The site on this cupin domain-containing protein from Streptosporangiaceae poses a problem of mixed chemistry: its strands present largely hydrophobic side chains, while the surrounding loops mix aromatic rings with charges and backbone polar groups. A binder has to cover the greasy surface while accommodating its polar rim.

Target sequence: MILPRLGFEALPREFEALDEWAASLGPFEGDSPFSMARFTLASGGSTPPDSHAVQEMWLILDGAGTVRYEGRPYEVGKGDLLGFAPFTEHVALADRGVPMSVLSIWWHKSR

The starting design, a helical minibinder: DDDDDELEDFEEYLQNAFIKYIRGLARLYRFYGLSEDDVIEGALGELQEMHNLWKNYRSGNKKSRRRRFRFRRRDMKKPSFFARFRRRRRRQQ

Predicted starting complex, target first:
């Protein structure tokens, strides 16, 4: 018997340019210290502005674009790792021509 | 020394370890030819490992876990995630 592995499950689409897949916790459902998802932005698309209590990291898997963090723009591309403090506004905008693919990980600060 | 404080210390330890692991994946991806599939698989595998450690710690013996936790913190960081990727890369090459 092979142990079940975590995978990604598609989430219902809520925003036109954005597709998301959440990591399935399976038998570990519940009190987890981490959450993980993948998302893609269509070419030229943007995430809605987001701000939350959780700390979050984005690893840019593919594509390029701009991340606005607390109102300031930052150019980002493949392999960049970004970190967002609690309650900071962040928005991604994919450049035209290439979709942006992101691995997102977030957690509640324990202290 | 409170049980809640000890649990928060272990949770913080796991959070820091996971963050360090992801930073390492990003570096390998950006600078050392790690594939996107390997990054994703590595992140999922480490997430599963972190969940296993978290569940086991919470269900274990609190008094024994308190003493073992203090000694085991360094031991839990000894398996290098780079070693996991180096073995995979060598097999592929």
């Amino acid at each position: 018997m092979i142990l079940p592995r975590l995978g990604f499950e598609a989430l219902p689409r809520e925003f036109e340019a954005l597709d998301e897949w959440a990591a399935s916790l399976g038998p570990f459902e519940g009190d987890s210290p981490f959450s993980m998802a993948r998302f893609t932005l269509a070419s030229g698309g943007s995430t809605p502005p987001d701000s939350h209590a959780v700390q979050e990291m984005w690893l840019i898997l593919d594509g390029a674009g701009t991340v606005r963090y607390e109102g300031r723009p930052y150019e980002v591309g493949k392999g960049d790792l970004l970190g967002f403090a609690p309650f900071t506004e962040h928005v991604a905008l994919a450049d035209r021509g290439v979709p942006m693919s992101v691995l997102s990980i977030w957690w509640h600060k324990s202290r | 020394d409170d049980d809640d404080d000890e649990l928060e210390d272990f949770e913080e330890y796991l959070q820091n370890a996971f963050i360090k692991y992801i930073r390492g994946l990003a570096r390998l991806y950006r600078f050392y030819g790690l594939s996107e599939d390997d990054v994703i698989e590595g992140a999922l595998g480490e997430l599963q490992e972190m969940h296993n450690l978290w569940k086991n710690y919470r269900s274990g013996n609190k008094k024994s876990r308190r003493r073992r936790f203090r000694f085991r913190r360094r031991d839990m960081k000894k398996p290098s995630f780079f070693a996991r990727f180096r073995r995979r890369r060598r097999r592929q090459q």

All structures and outcomes here are computed predictions about the interface, not measurements. Each step changes binder residues in the incumbent, the best design so far.

## Step 1: Positions 15 and 44

Given Gln15Asp/Leu44Val, the variant is expected to bind far more weakly than the incumbent. Gln15 lies against target Phe34 and Trp107 and hydrogen-bonds to the His108 backbone; Leu44 covers target Leu6 and Phe8. Shorter side chains may not reach these partners, but no reliable pose emerges to show it.

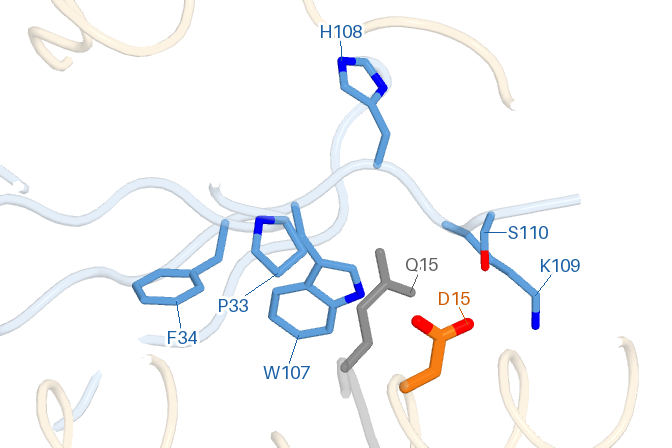
Gln15Asp near target Phe34, Trp107 and His108, with the old side chain gray, the new one orange and target residues blue. Each close-up shows one of several predicted models, with close polar atoms joined by dashes; some don't hold up in repeat predictions, and the text doesn't count them.

## Step 2: Helix 4 phenylalanines

Consider Phe82Leu/Phe85Ser, which is predicted to leave binding about where it was. Neither phenylalanine holds a steady contact. Leu82 reaches target Glu20 and Trp106 and Ser85 grazes the surface, while binder Trp54 loses its hydrogen bond to the target Asp31 backbone.

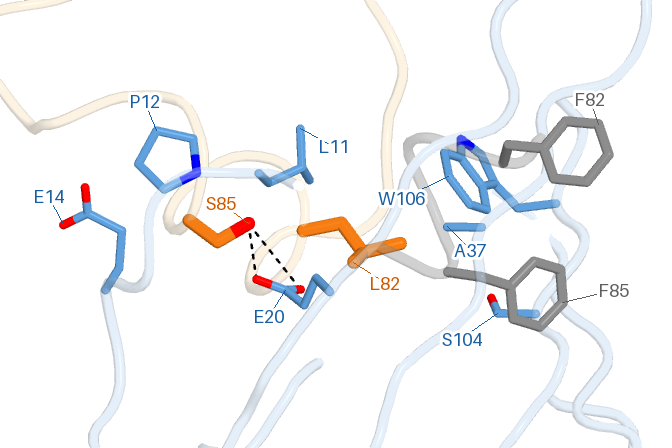
Phe82Leu/Phe85Ser near target Glu20 and Trp106, with the old binder overlaid on the new pose.

## Step 3: Two acids and an alanine

With the incumbent as the baseline, Asp9Ser/Glu12Arg/Ala43Gly lowers predicted affinity. Both acids give up salt bridges to target Arg111, and Gly43 scarcely reaches target Met36, where alanine rested. Binder Glu8 picks up Arg111, apparently without making up for the lost charge pairing and packing.

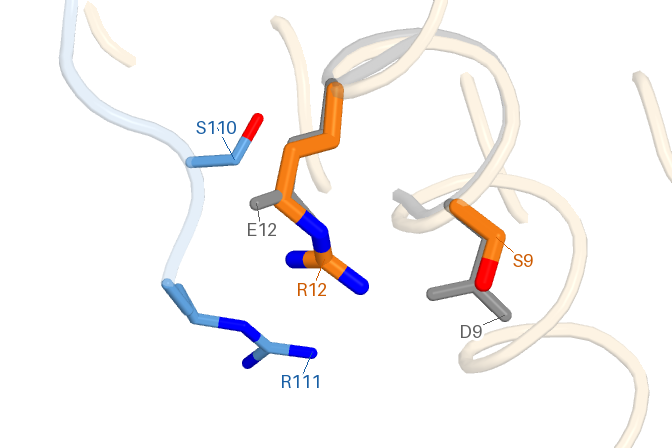
Glu12Arg and Asp9Ser beside target Ser110 and Arg111.

## Step 4: Positions 12, 18 and 39

Given Glu12Gln/Phe18His/Val39Ile, the variant should fall short of the incumbent in modelled binding. Gln12 forfeits the salt bridge to target Arg111, and His18 keeps target Phe34 and Ile105 but offers them a more polar ring. Either could outweigh Ile39's firmer contact with target Leu61.

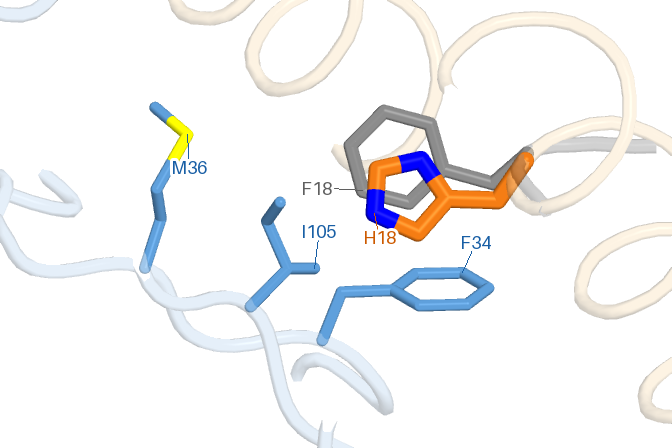
Phe18His beside target Phe34, Met36 and Ile105.

## Step 5: A ring and a charge

Consider Phe18Leu/Arg58Ala, which sharply worsens predicted binding. It removes the ring lying on target Phe34 and Ile105 along with the salt bridge to target Asp31. The variant cannot be placed with confidence, and neither change can be singled out.

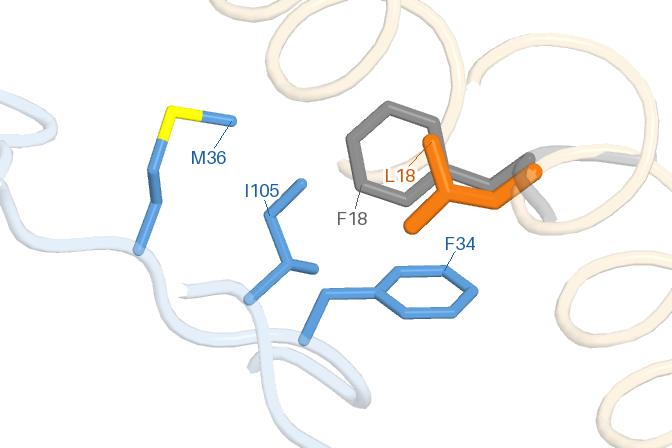
Phe18Leu near target Phe34, Met36 and Ile105.

## Step 6: Three polar positions

Measured against the incumbent's prediction, Glu12Tyr/Gln15Leu/Arg58Asn lowers computed affinity. The salt bridges from these positions to target Arg111 and Asp31 disappear. Leu15 still covers target Phe34 and Trp107, but its side chain cannot hydrogen-bond to the His108 backbone. Packing alone seems a poor substitute for these polar links.

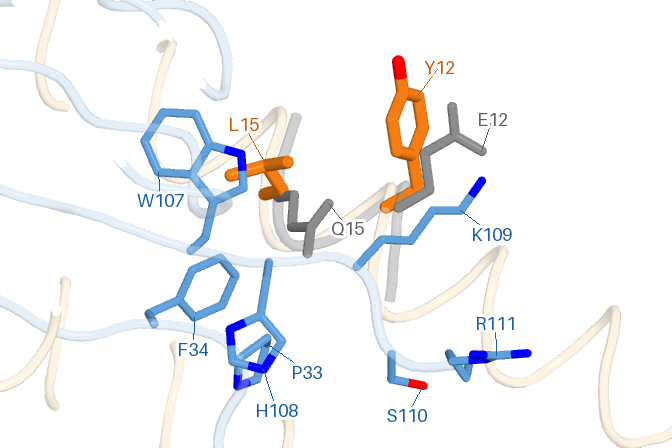
Gln15Leu and Glu12Tyr near target Phe34, Trp107, His108 and Arg111.

## Step 7: Along helix 2

Given Glu36Met/Met50Val, the variant is expected to match the incumbent in binding. Met36 keeps target Leu61 and removes a like-charge approach to Asp62, while Val50 keeps target Phe34 and adds Pro33. Binder Leu47 loses target Leu6, so gains and losses may cancel.

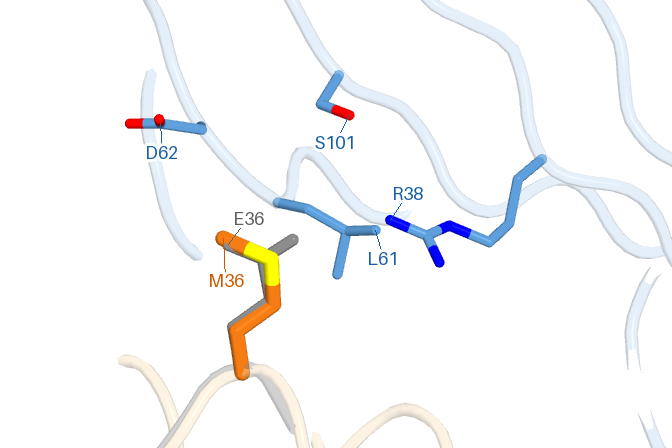
Glu36Met beside target Leu61 and Asp62.

## Step 8: Three branched side chains

Consider Ala26Ile/Met50Ile/Asn52Val, which is predicted to weaken binding severely. The original residues rest on target Leu59 and Leu81, Phe34, and Phe28, respectively. Isoleucine could crowd the space Ala26 occupies, but without a dependable pose that remains a guess.

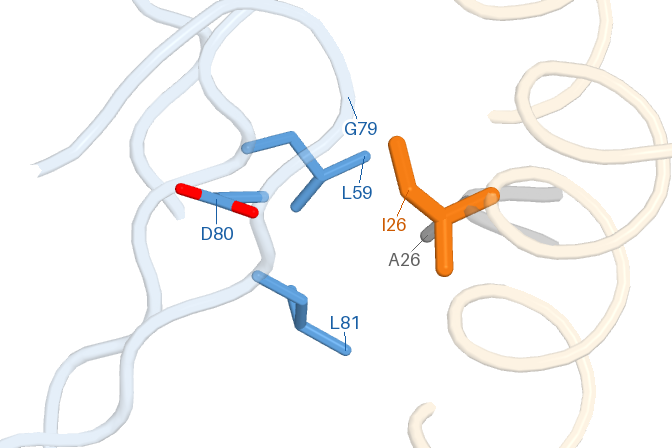
Ala26Ile near target Leu59, Gly79 and Leu81.

## Step 9: Positions 11 and 29

Relative to the incumbent, Glu11Gln/Tyr29Glu reduces predicted affinity. Gln11 still meets target Ser110. Glu29 retains target Leu61, Lys78 and Gly79 but loses tyrosine's hydrogen bond to the Leu61 backbone. Putting a charge against leucine, where a ring lay, is a plausible cost.

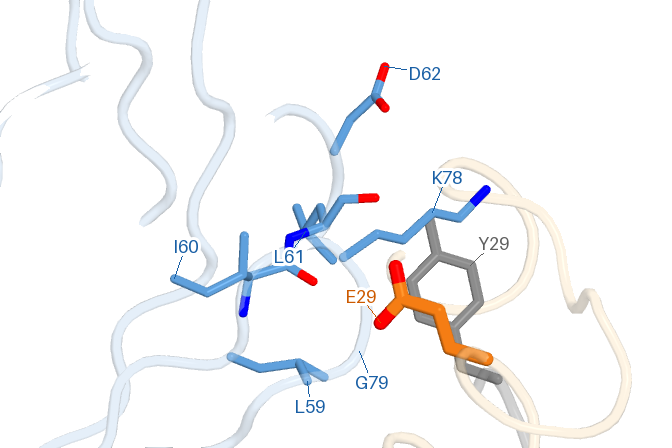
Tyr29Glu beside target Leu61, Lys78 and Gly79.

## Step 10: Late helix 2

Given Leu47Val/His51Asn/Trp54His, the variant is expected to outbind the incumbent, and it takes over. Asn51 keeps histidine's contacts with target Phe28 and Ser32, adds Pro33 and Phe34, and hydrogen-bonds to the Phe34 backbone. Val47 releases target Leu6 and Leu25 but holds Phe34 and Met36; His54 stays on target Pro33 without the bond to Asp31.

The pose shifts, bringing binder Phe18 onto target Met57 and Trp107. Smaller side chains may let the helices settle differently, though the three changes share the credit.

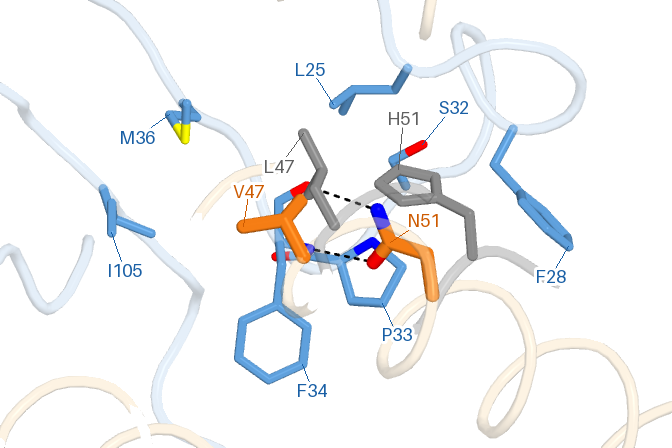
His51Asn and Leu47Val among target Phe28, Ser32, Phe34 and Met36.

## Step 11: Positions 15 and 81

Consider Gln15Glu/Phe81Trp, which leaves predicted binding much the same. In a shifted pose, Glu15 trades target Phe34 and the His108 backbone for hydrogen bonds to Trp107 and Ser110 and contact with Lys109. Trp81 keeps target Phe39 and Thr47, exchanging Glu20 for Leu18 and Asp50. Neither change is kept.

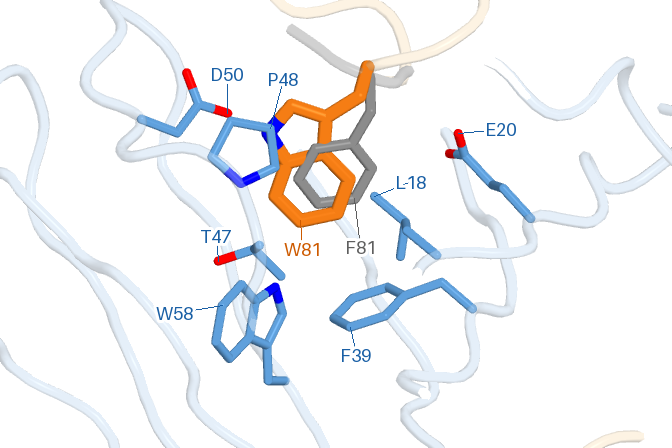
Phe81Trp among target Leu18, Phe39, Thr47 and Asp50.

## Step 12: Positions 11 and 84

With the incumbent as the baseline, Glu11Ala/Arg84Tyr holds computed affinity roughly level. Ala11 only brushes target Ser110, Tyr84 abandons arginine's salt bridge to target Glu14, and the pose moves. These peripheral contacts appear dispensable.

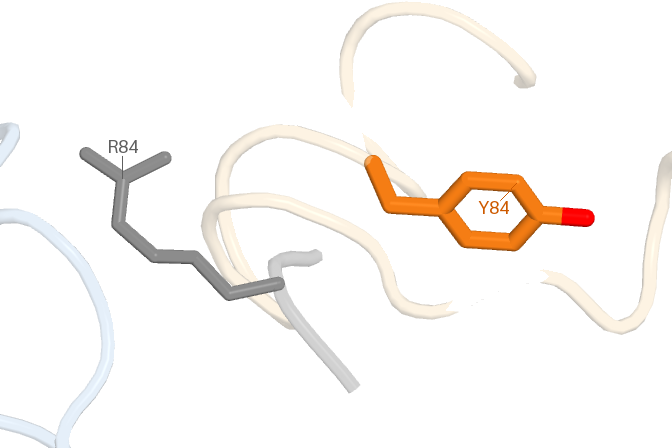
Arg84Tyr, with the old binder overlaid on the new pose and no target residue near enough to draw.

## Step 13: Positions 14 and 85

Given Leu14Phe/Phe85Met, the variant is expected to bind less well than the incumbent. Phe14 makes less contact with target Phe34 than leucine does, while Met85 newly finds target His52. Binder Phe18 loses target Met57 and Trp107, and binder Asn51 its packing against Phe34, suggesting a disturbed hydrophobic core.

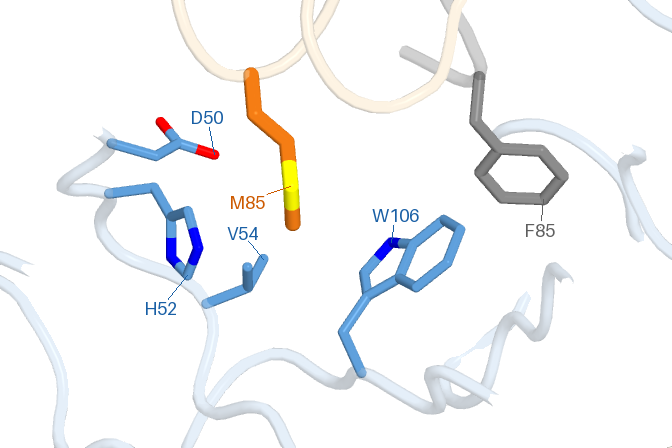
Phe85Met near target Asp50 and His52, with the old binder overlaid on the new pose.

## Step 14: An isomer and an indole

Consider Ile22Leu/Phe81Trp, which improves predicted binding and becomes the incumbent. Leu22 meets the same target Met57, Leu81 and Ile105 as isoleucine. Binder Trp81 leaves target Glu20 and Phe39, keeps Thr47, and spreads over Leu18, Pro48 and Asp50. As the pose shifts, binder Gln15 gains hydrogen bonds to target Ser110.

Trp81 brought no net gain alongside Glu15 in step 11, so its value may depend on its companions; Leu22 is never tested alone.

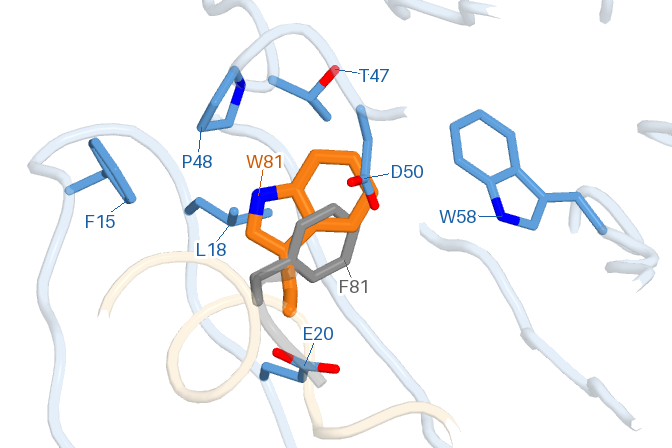
Phe81Trp among target Leu18, Thr47, Pro48 and Asp50.

## Step 15: Positions 8, 51 and 77

Against this incumbent, Glu8Gly/Asn51Trp/Lys77His lowers modelled affinity. Gly8 drops the salt bridge to target Arg111. Trp51 lies along target Phe28, Ser32 and Pro33 but loses Phe34 and its backbone hydrogen bond, and the pose shifts. Position 77 makes no lasting contact either way, so the lost polar links are likelier causes.

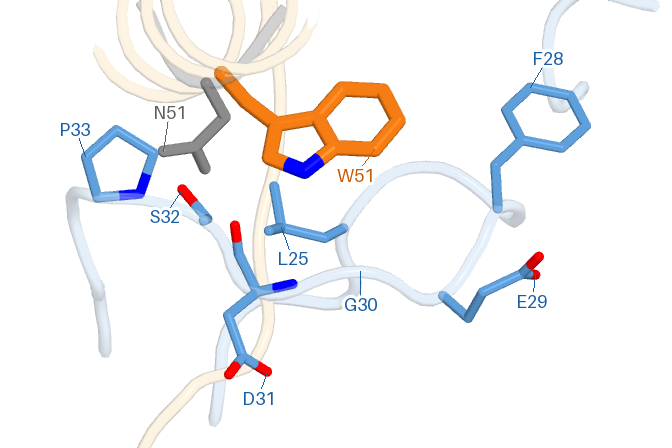
Asn51Trp beside target Phe28, Ser32 and Pro33.

## Step 16: Positions 8, 43 and 52

Given Glu8Asn/Ala43Ile/Asn52Trp, the variant is predicted to trail the incumbent in binding. Ile43 extends from target Met36 to Leu103 and Ile105, and Trp52 settles on target Phe28. Yet Asn8 loses the bridge to target Arg111, and binder Leu22 leaves target Met57 as the pose moves. The added bulk may displace packing elsewhere.

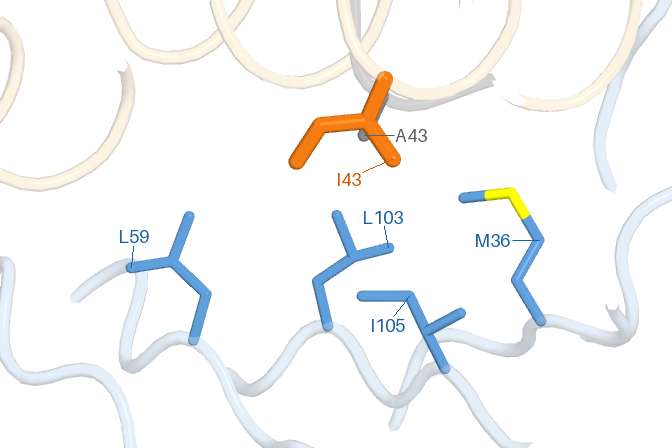
Ala43Ile among target Met36, Leu103 and Ile105.

## Step 17: Along helix 1

Consider Gln15Glu/Phe18Leu/Tyr29Phe, which leaves expected binding essentially unchanged. Glu15 loses the target His108 bond but keeps Phe34, Trp107 and Ser110, and adds Lys109. Leu18 holds target Phe34 and Trp107 while releasing Ile105, which binder Val47 picks up. Leucine is therefore tolerable here, despite step 5. Phe29 keeps tyrosine's packing without its hydrogen bond, suggesting that the ring matters more than the hydroxyl.

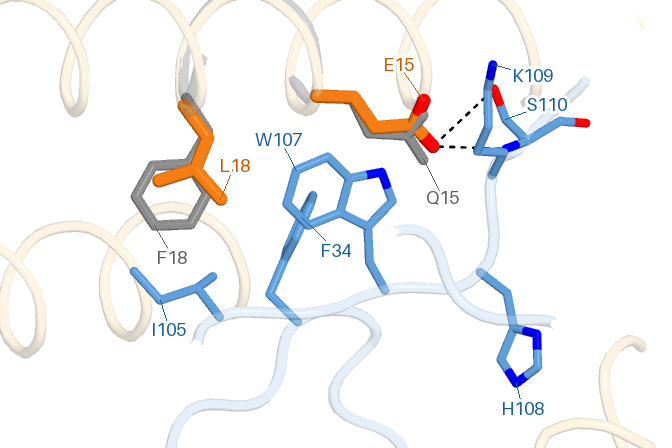
Gln15Glu/Phe18Leu beside target Phe34, Ile105, Trp107 and Ser110.

## What this target wants

The best design comes from step 14, carrying Ile22Leu/Leu47Val/His51Asn/Trp54His/Phe81Trp. It has a confidently modelled interface and better predicted binding than the start.

Final sequence: DDDDDELEDFEEYLQNAFIKYLRGLARLYRFYGLSEDDVIEGALGEVQEMNNLHKNYRSGNKKSRRRRFRFRRRDMKKPSWFARFRRRRRRQQ

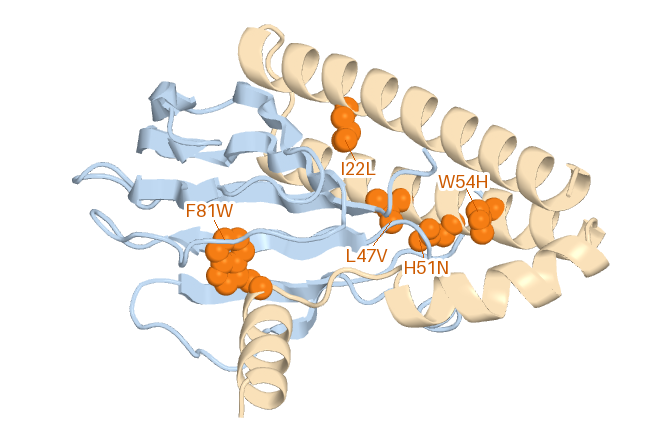
The final complex, with the target pale blue, the binder pale orange and side chains differing from the start as orange spheres.

The predictions favor a hydrophobic core over target Phe34, Met36, Met57, Ile105 and Trp107, supplied by binder Leu14, phenylalanine or leucine at 18, Leu22, Ala43 and Val47. Binder Leu44 covers target Leu6, a ring at 29 suits target Leu61, and Trp81, paired with Leu22, covers the patch around target Thr47.

At the rim, they favor acids at binder positions 8, 9 and 12 facing target Arg111, glutamine or glutamate at 15 to pack and hydrogen-bond near target Trp107 and Ser110, and Asn51 for the target Phe34 backbone. Binder positions 11, 36, 82 and 84 appear forgiving.

With the caveat that every change came in combination, the predictions argue against removing those acids, shortening position 15, putting histidine at 18 or glutamate at 29, and adding bulk at 14, 26, 43 or 51.